Designing a minibinder against a bacterial UBC core domain

A phenylalanine lies on a β-sheet of the target, a UBC core domain-containing protein from the Bacteroidota/Chlorobiota group, among hydrophobic neighbors bordered by charged side chains. A 70-residue minibinder covers this site with its second and third helices and the loop between them. All structures and outcomes here come from computational prediction, and no binding has been measured.

Target sequence: MSPRQRRIQADFEKLKNEFYNHPYIKLIYDDSDGNIPERYFVIFKNISGIKLNPDSTRENKIIEKINEHKIEIYLHIDYPKVKPQCYMLTDIFHPNFRMASPNDICIGDFWAPGETLVDIIYQIGEMIQFKNYNVTSPLNGVAAKWARENENLFPIDNKEIRTGEIEIELKNNDDSGNEITIELK

Starting binder: NASADDEDDEEGFRAFERDDKAFLAAGDDGDDDDVRELRRILRLLAASGEFPARSLFRVARIYRAQRAAR

The predicted pose of the binder on its target:
């Protein structure tokens, strides 16, 4: 097994472990016939972002809240030396998402050996929520201008998505248990 | 003349929607490697129940763009 294949196998195990039962994030991949996946499709459910209503004009942007998003992550031949390729499969209005062919997502120039696909997926989810965005070097200049003018609306969605532990605590907070006291200390 | 790409996308989608069931059902015999890979991808996504036809169309267009850039 090559170094690249060992990395991709480790990526697959980390992704399965993190997202197996995640309430907002579902992975779809082909692991049939013992293949190690090099292409992942990620569905963000109940995570709010925005798109433009078709009736929008240059002077009057009409935004719509969207709660389901789909992306592709592709581990091309130069991965992991070069960051993975990320693509948006659904409509979105966001500075860092190109909404024309090839529909790529800009996750920034930083890529280091310690970065994980788990981190990338969470970063994109937080970008969708407008917890993270970059208006200095946008892929969508119209969205960047709009974002600069409407910072008071952000984030669009406050849900915490990185924390399975916090989700467990919130699920168990029904006023009858001691779950927070038991775990916090 | 600004919206010609939008009309081409809609015509492309209608053609895709018309043909996608036959494409997914076809065997792989004699096909180019890229066509076989795309069919495998679209079968995976269709079987998931999470990808309506418009999402499958965009996946196919992104795949074609990825291959054209090589």
């Amino acid at each position: 097994m090559s170094p690249r294949q060992r990395r991709i196998q480790a990526d697959f195990e980390k992704l399965k472990n993190e997202f197996y039962n995640h309430p907002y994030i579902k992975l779809i991949y082909d692991d049939s016939d013992g293949n190690i996946p090099e292409r992942y499709f990620v569905i963000f459910k109940n995570i709010s972002g925005i798109k433009l209503n078709p009736d929008s004009t240059r002077e009057n942007k009409i935004i719509e809240k969207i709660n389901e998003h789909k992306i592709e992550i592709y581990l091309h031949i130069d991965y992991p030396k070069v960051k993975p390729q990320c693509y948006m499969l659904t409509d979105i209005f966001h500075p860092n998402f190109r909404m024309a062919s090839p529909n790529d997502i800009c996750i920034g120039d930083f890529w280091a050996p310690g970065e994980t696909l788990v981190d990338i997926i969470y970063q994109i989810g937080e970008m969708i929520q407008f917890k993270n965005y970059n208006v200095t070097s946008p892929l969508n200049g119209v969205a960047a201008k709009w974002a600069r003018e409407n910072e008071n609306l952000f984030p669009i969605d406050n849900k915490e998505i990185r924390t399975g532990e916090i989700e467990i605590e919130l699920k168990n907070n029904d006023d009858s248990g001691n779950e927070i006291t038991i775990e916090l200390k | 003349n600004a919206s010609a790409d939008d009309e081409d996308d809609e015509e492309g989608f209608r053609a895709f929607e018309r043909d996608d069931k036959a494409f997914l059902a076809a065997g792989d015999d004699g096909d180019d490697d890229d066509v076989r890979e795309l069919r495998r991808i679209l079968r995976l996504l269709a079987a998931s129940g999470e990808f309506p036809a418009r999402s499958l169309f965009r996946v196919a267009r992104i795949y074609r763009a990825q291959r054209a850039a090589r």

Every substitution is in the binder, and each mutant is built from and compared with the parent sequence, the best design so far.

1. Q: What follows from lysine in place of Tyr63, a helix 3 residue resting against target Arg39? A: Predicted affinity is about the same, and the parent sequence stays. The binder shifts, and the lysine forms a salt bridge with target Glu72 while lying near Arg39, so attraction and repulsion may cancel.

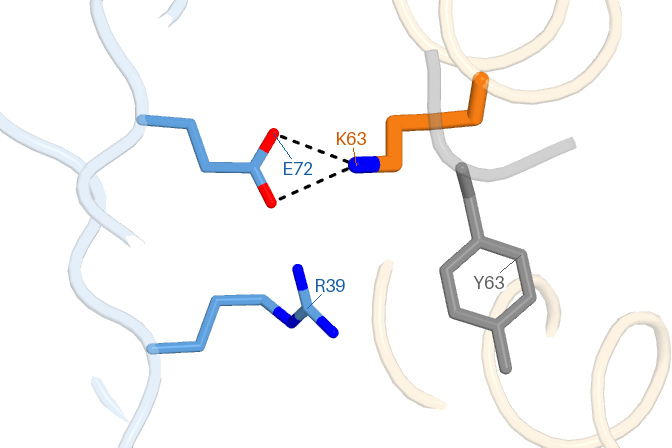
Lysine (orange) in place of Tyr63 (gray), with target Arg39 and Glu72 (blue). Only one of the repeated predictions is pictured each time, with dashes for its possible hydrogen bonds; the text goes by what most predictions agree on, which may be fewer bonds.

2. Q: Leu45 in helix 2 touches target Phe41, while Phe51 in the binder's loop meets target Ile28, Phe41 and Lys70. What happens with tyrosine in place of Leu45 and valine in place of Phe51? A: Predicted affinity is far lower, and both are dropped. The mutant has no reliable placement on the target. Tyrosine may crowd the hydrophobic center, or valine may leave a gap, but their effects cannot be separated.

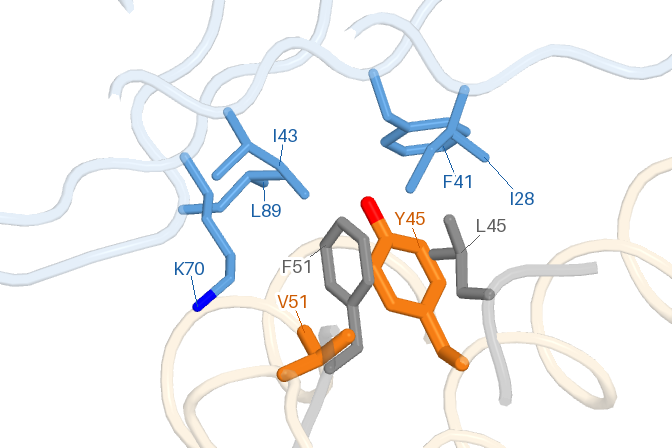
Tyrosine in place of Leu45 and valine in place of Phe51, overlaid on the parent pose, with target Ile28, Phe41 and Lys70.

3. Q: Arg58 in helix 3 contacts target Leu89 and Thr90, hydrogen-bonds to the latter's backbone and pairs with target Asp91. How does methionine in place of Arg58 fare? A: The parent sequence remains, as predicted affinity hardly moves. Methionine lies against target Leu89 and Asn103, and this packing may compensate for the lost polar bonds.

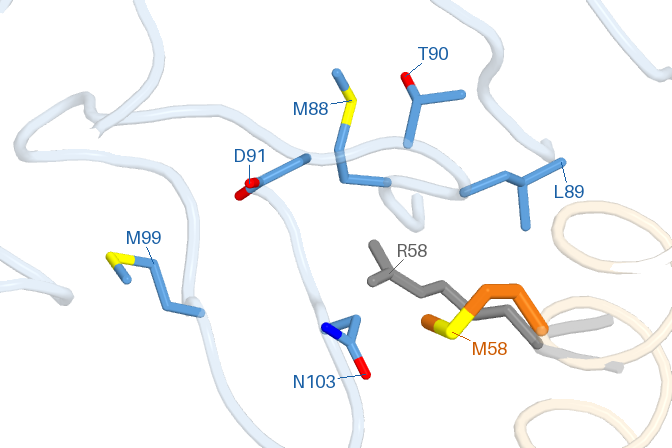
Methionine in place of Arg58, with target Leu89, Thr90, Asp91 and Asn103.

4. Q: What about tyrosine in place of Phe51, the loop residue on target Ile28, Phe41 and Lys70, together with glutamine in place of Tyr63, which touches target Arg39? A: The pair gives much lower predicted affinity and is discarded. The new contacts are uncertain. Since position 63 tolerates lysine, suspicion falls on burying a hydroxyl at 51, although neither substitution is tested alone.

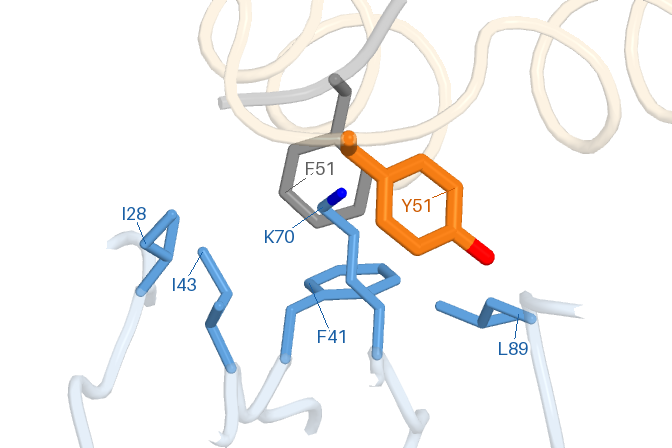
Tyrosine in place of Phe51, overlaid on the parent pose, with target Ile28, Phe41, Ile43 and Lys70.

5. Q: Glu50 in the binder's loop forms salt bridges with target Lys26 and Lys45, touches target Ile28 and Ile43, and lies near target Glu68. What does glutamine in place of Glu50 do? A: Predicted affinity holds steady, so glutamate stays. Glutamine preserves the packing and a backbone hydrogen bond to target Lys70, and hydrogen-bonds to Lys45. Binder Arg61 also gains a hydrogen bond to target Asn103. These bonds and reduced repulsion from Glu68 may offset the missing salt bridges.

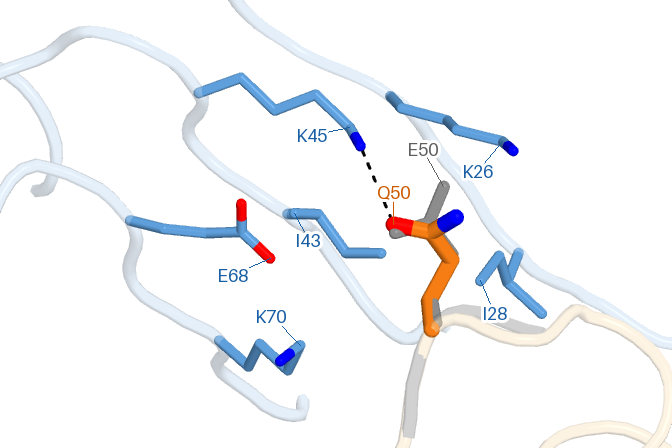
Glutamine in place of Glu50, with target Lys26, Lys45, Glu68 and Lys70.

6. Q: Ala65 in helix 3 only grazes target Ser101. What comes of glutamate in place of Ala65? A: There is no appreciable change in predicted affinity, and alanine is retained. The binder shifts, trading some contacts elsewhere, but glutamate still just brushes Ser101 and apparently finds no partner for its charge.

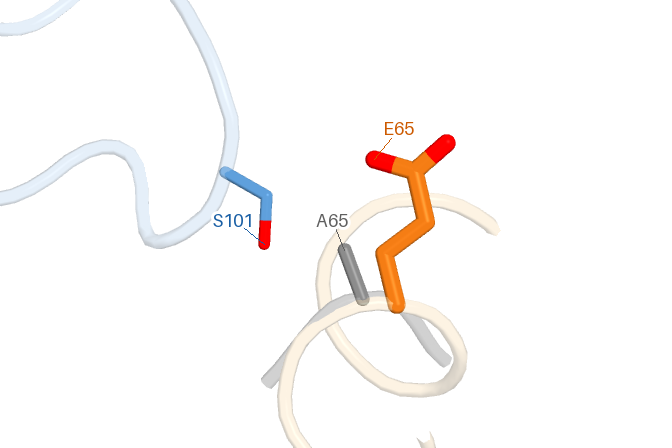
Glutamate in place of Ala65, with target Ser101 and the parent binder overlaid on the mutant's pose.

7. Q: Arg70, at the binder's C-terminus, skims target Ile77. What is the effect of glutamate in place of Arg70? A: With predicted affinity level, the parent sequence stands. Glutamate scarcely reaches target Tyr74, suggesting that this position is too peripheral for its charge to matter.

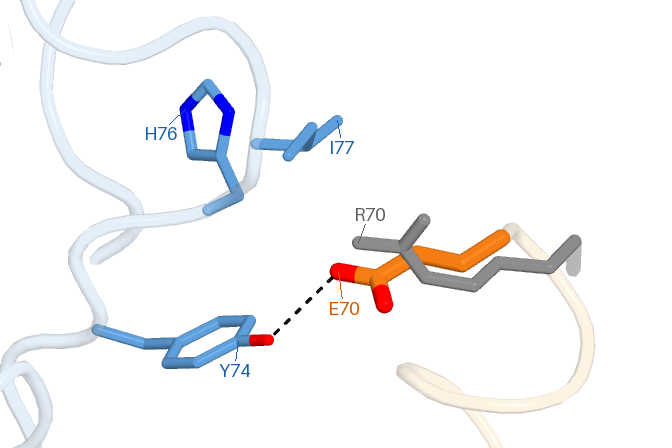
Glutamate in place of Arg70, with target Tyr74, His76 and Ile77.

8. Q: Leu45 in helix 2 rests on target Phe41, and Ser55 in helix 3 lightly brushes target Lys70, Leu89 and Thr90. What happens with valine in place of Leu45 and glutamate in place of Ser55? A: Predicted affinity is higher, and this mutant becomes the parent sequence. Valine keeps the contact with Phe41, which binder Leu44 now also reaches. Glutamate lies along Lys70 and Thr90 and forms a salt bridge with the lysine. That charge pair is a plausible cause, though the substitutions arrive together.

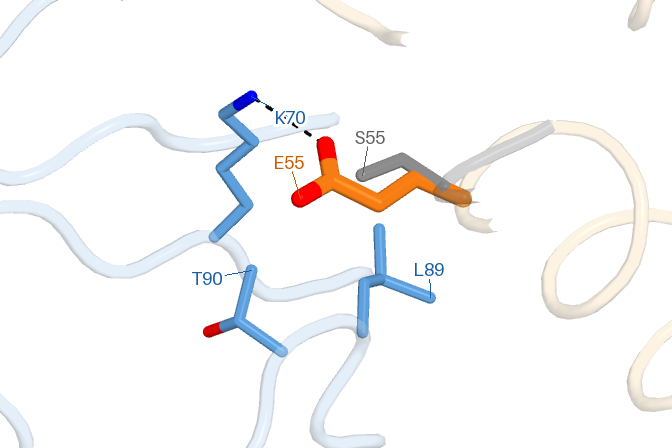
Glutamate in place of Ser55, with target Lys70, Leu89 and Thr90.

9. Q: Ala15 in helix 1 makes no lasting contact with the target. What follows from arginine in place of Ala15? A: Predicted affinity is essentially unchanged, and the substitution is set aside. Arginine finds no regular partner either, probably because it is too far from the interface.

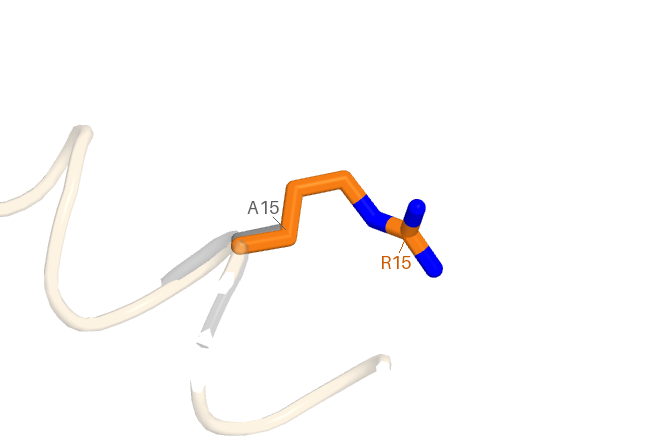
Arginine in place of Ala15, with no target residue near enough to draw.

10. Q: In helix 3, Arg58 engages target Leu89, Thr90, Asp91 and Asn103, while Gln66 hydrogen-bonds to target Arg39 and Glu72 and touches target Tyr74 and Tyr87. How do lysine in place of Arg58 and methionine in place of Gln66 fare? A: They leave predicted affinity about where it is, and neither is kept. Lysine retains only Leu89, and methionine meets target Tyr87 and Pro102. The lost polar bonds may be worth little where water competes for them.

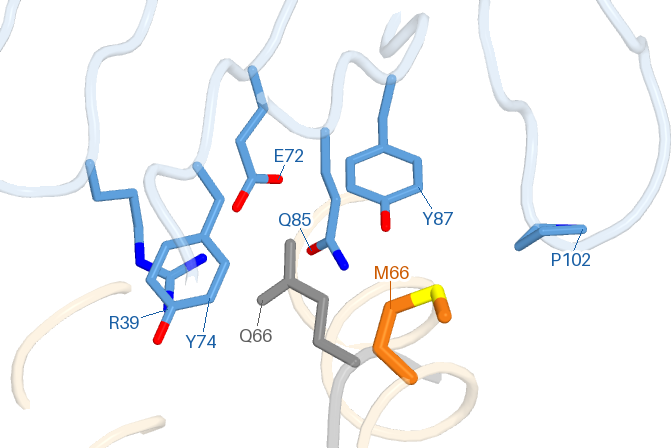
Methionine in place of Gln66, with target Arg39, Glu72, Tyr87 and Pro102.

11. Q: Asp20 in helix 1 has no persistent target contact. What comes of leucine in place of Asp20? A: This mutant has higher predicted affinity and becomes the parent sequence. Leucine also makes no lasting contact with the target, so the interface does not explain the result. It might stabilize the binder's own fold, since leucine suits helices better than aspartate does.

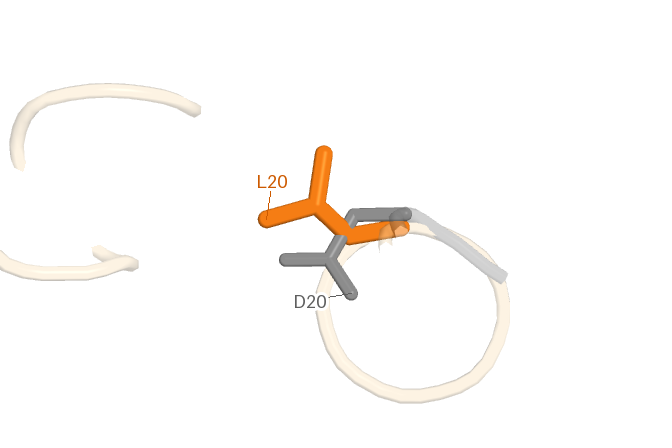
Leucine in place of Asp20, with no target residue near enough to draw.

12. Q: Ala69, at the end of helix 3, does not consistently reach the target. What does glutamine in place of Ala69 do? A: Predicted affinity is similar, so alanine stays. Glutamine gains a hydrogen bond to target Gln85, but at the rim this may merely replace a bond to water.

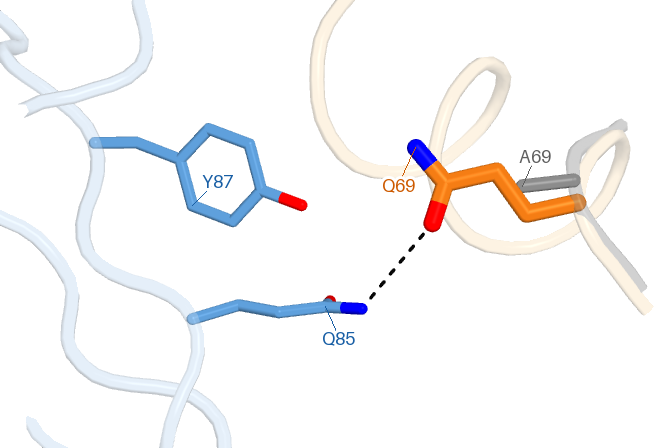
Glutamine in place of Ala69, with target Gln85 and Tyr87.

13. Q: Ser48 in helix 2 sits against target Ile28, and Ile62 in helix 3 against target Tyr87. What about aspartate in place of Ser48 with leucine in place of Ile62? A: Both are abandoned, because predicted affinity is sharply lower. No dependable pose emerges. A charge pressed against Ile28 could be costly, as could leucine's different branching, and either or both may be responsible.

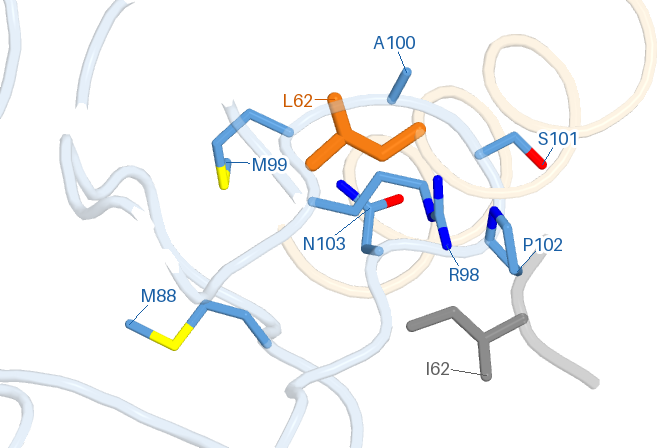
Leucine in place of Ile62, overlaid on the parent pose, with target Met88, Met99, Pro102 and Asn103.

14. Q: In helix 2, Val35 lacks a regular target contact and Val45 touches target Phe41. What happens with threonine in place of Val35 and leucine in place of Val45? A: Little changes in predicted affinity, and both valines remain. Threonine stays clear of the interface and leucine meets Phe41, while binder Phe51 loses that contact and binder Tyr63 gains one with target Arg39. Tolerance of the restored leucine points toward Glu55 as the source of mutant 8's gain, without proving it.

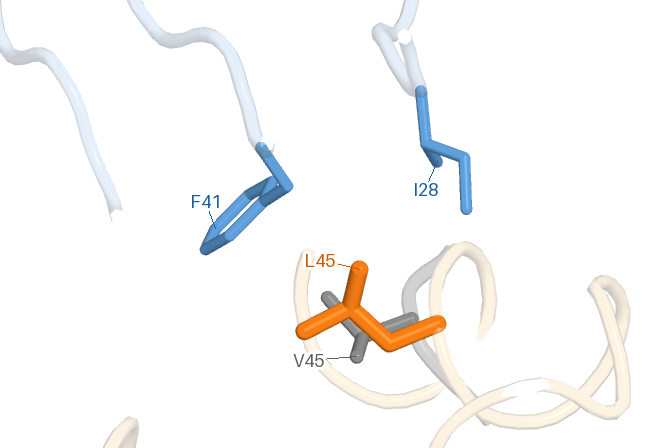
Leucine in place of Val45, with target Ile28 and Phe41.

15. Q: What is the effect of arginine in place of Glu50, the loop residue that pairs with target Lys26 and Lys45 and contacts target Ile43 and Lys70? A: Predicted affinity is far lower, and glutamate is retained. The mutant cannot be placed with confidence. Because neutral glutamine is tolerated, the likely problem is a bulky positive side chain among the lysines, more than the loss of salt bridges.

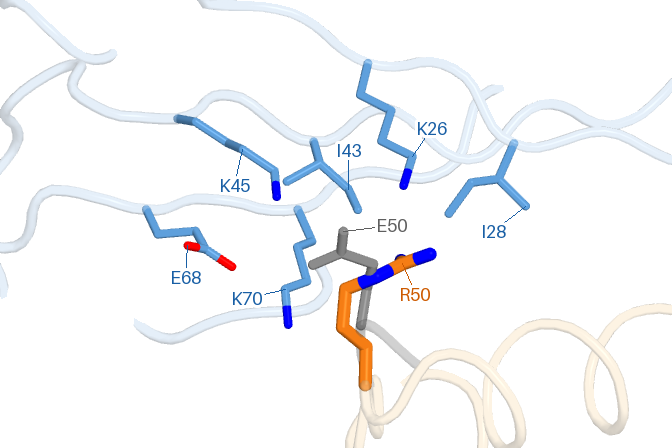
Arginine in place of Glu50, overlaid on the parent pose, with target Lys26, Lys45, Glu68 and Lys70.

The best design is mutant 11, with higher predicted affinity than the starting binder. It carries leucine in place of Asp20, valine in place of Leu45 and glutamate in place of Ser55.

Final binder: NASADDEDDEEGFRAFERDLKAFLAAGDDGDDDDVRELRRILRLVAASGEFPARELFRVARIYRAQRAAR

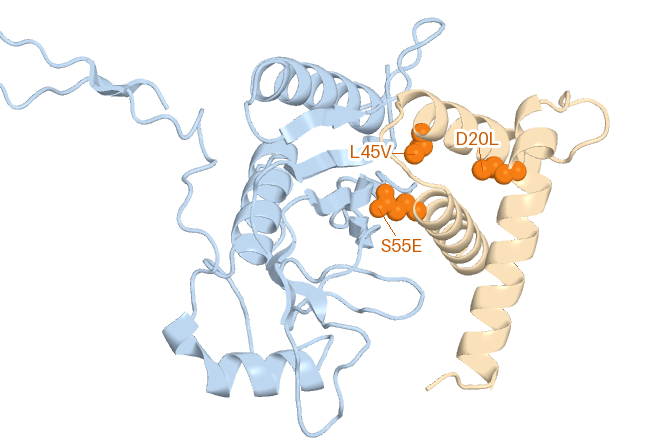
The final complex, with the target pale blue, the binder pale orange and the side chains that differ from the start as orange spheres.

The predictions favor a hydrophobic center over target Phe41 and Ile28, supplied by binder Ile41, Leu44, Phe51, Val59 and either valine or leucine at 45. Binder Ser48 and Ile62 flank it, against target Ile28 and Tyr87 respectively. Around this center they favor complementary charges: binder Glu55 with target Lys70, and binder Glu50, or neutral glutamine, beside target Lys26 and Lys45. Binder Glu37 and Arg40 pair with target Arg39 and Asp30, though neither is varied.

Binder positions 58, 63, 65, 66, 69 and 70 each accept a different side chain without predicted gain, while leucine is preferred to aspartate at 20, away from the interface. The predictions argue against arginine at 50 and against three combinations: tyrosine at 45 with valine at 51, tyrosine at 51 with glutamine at 63, and aspartate at 48 with leucine at 62. The cautious choice is therefore to keep a small neutral residue at 48, phenylalanine at 51 and isoleucine at 62.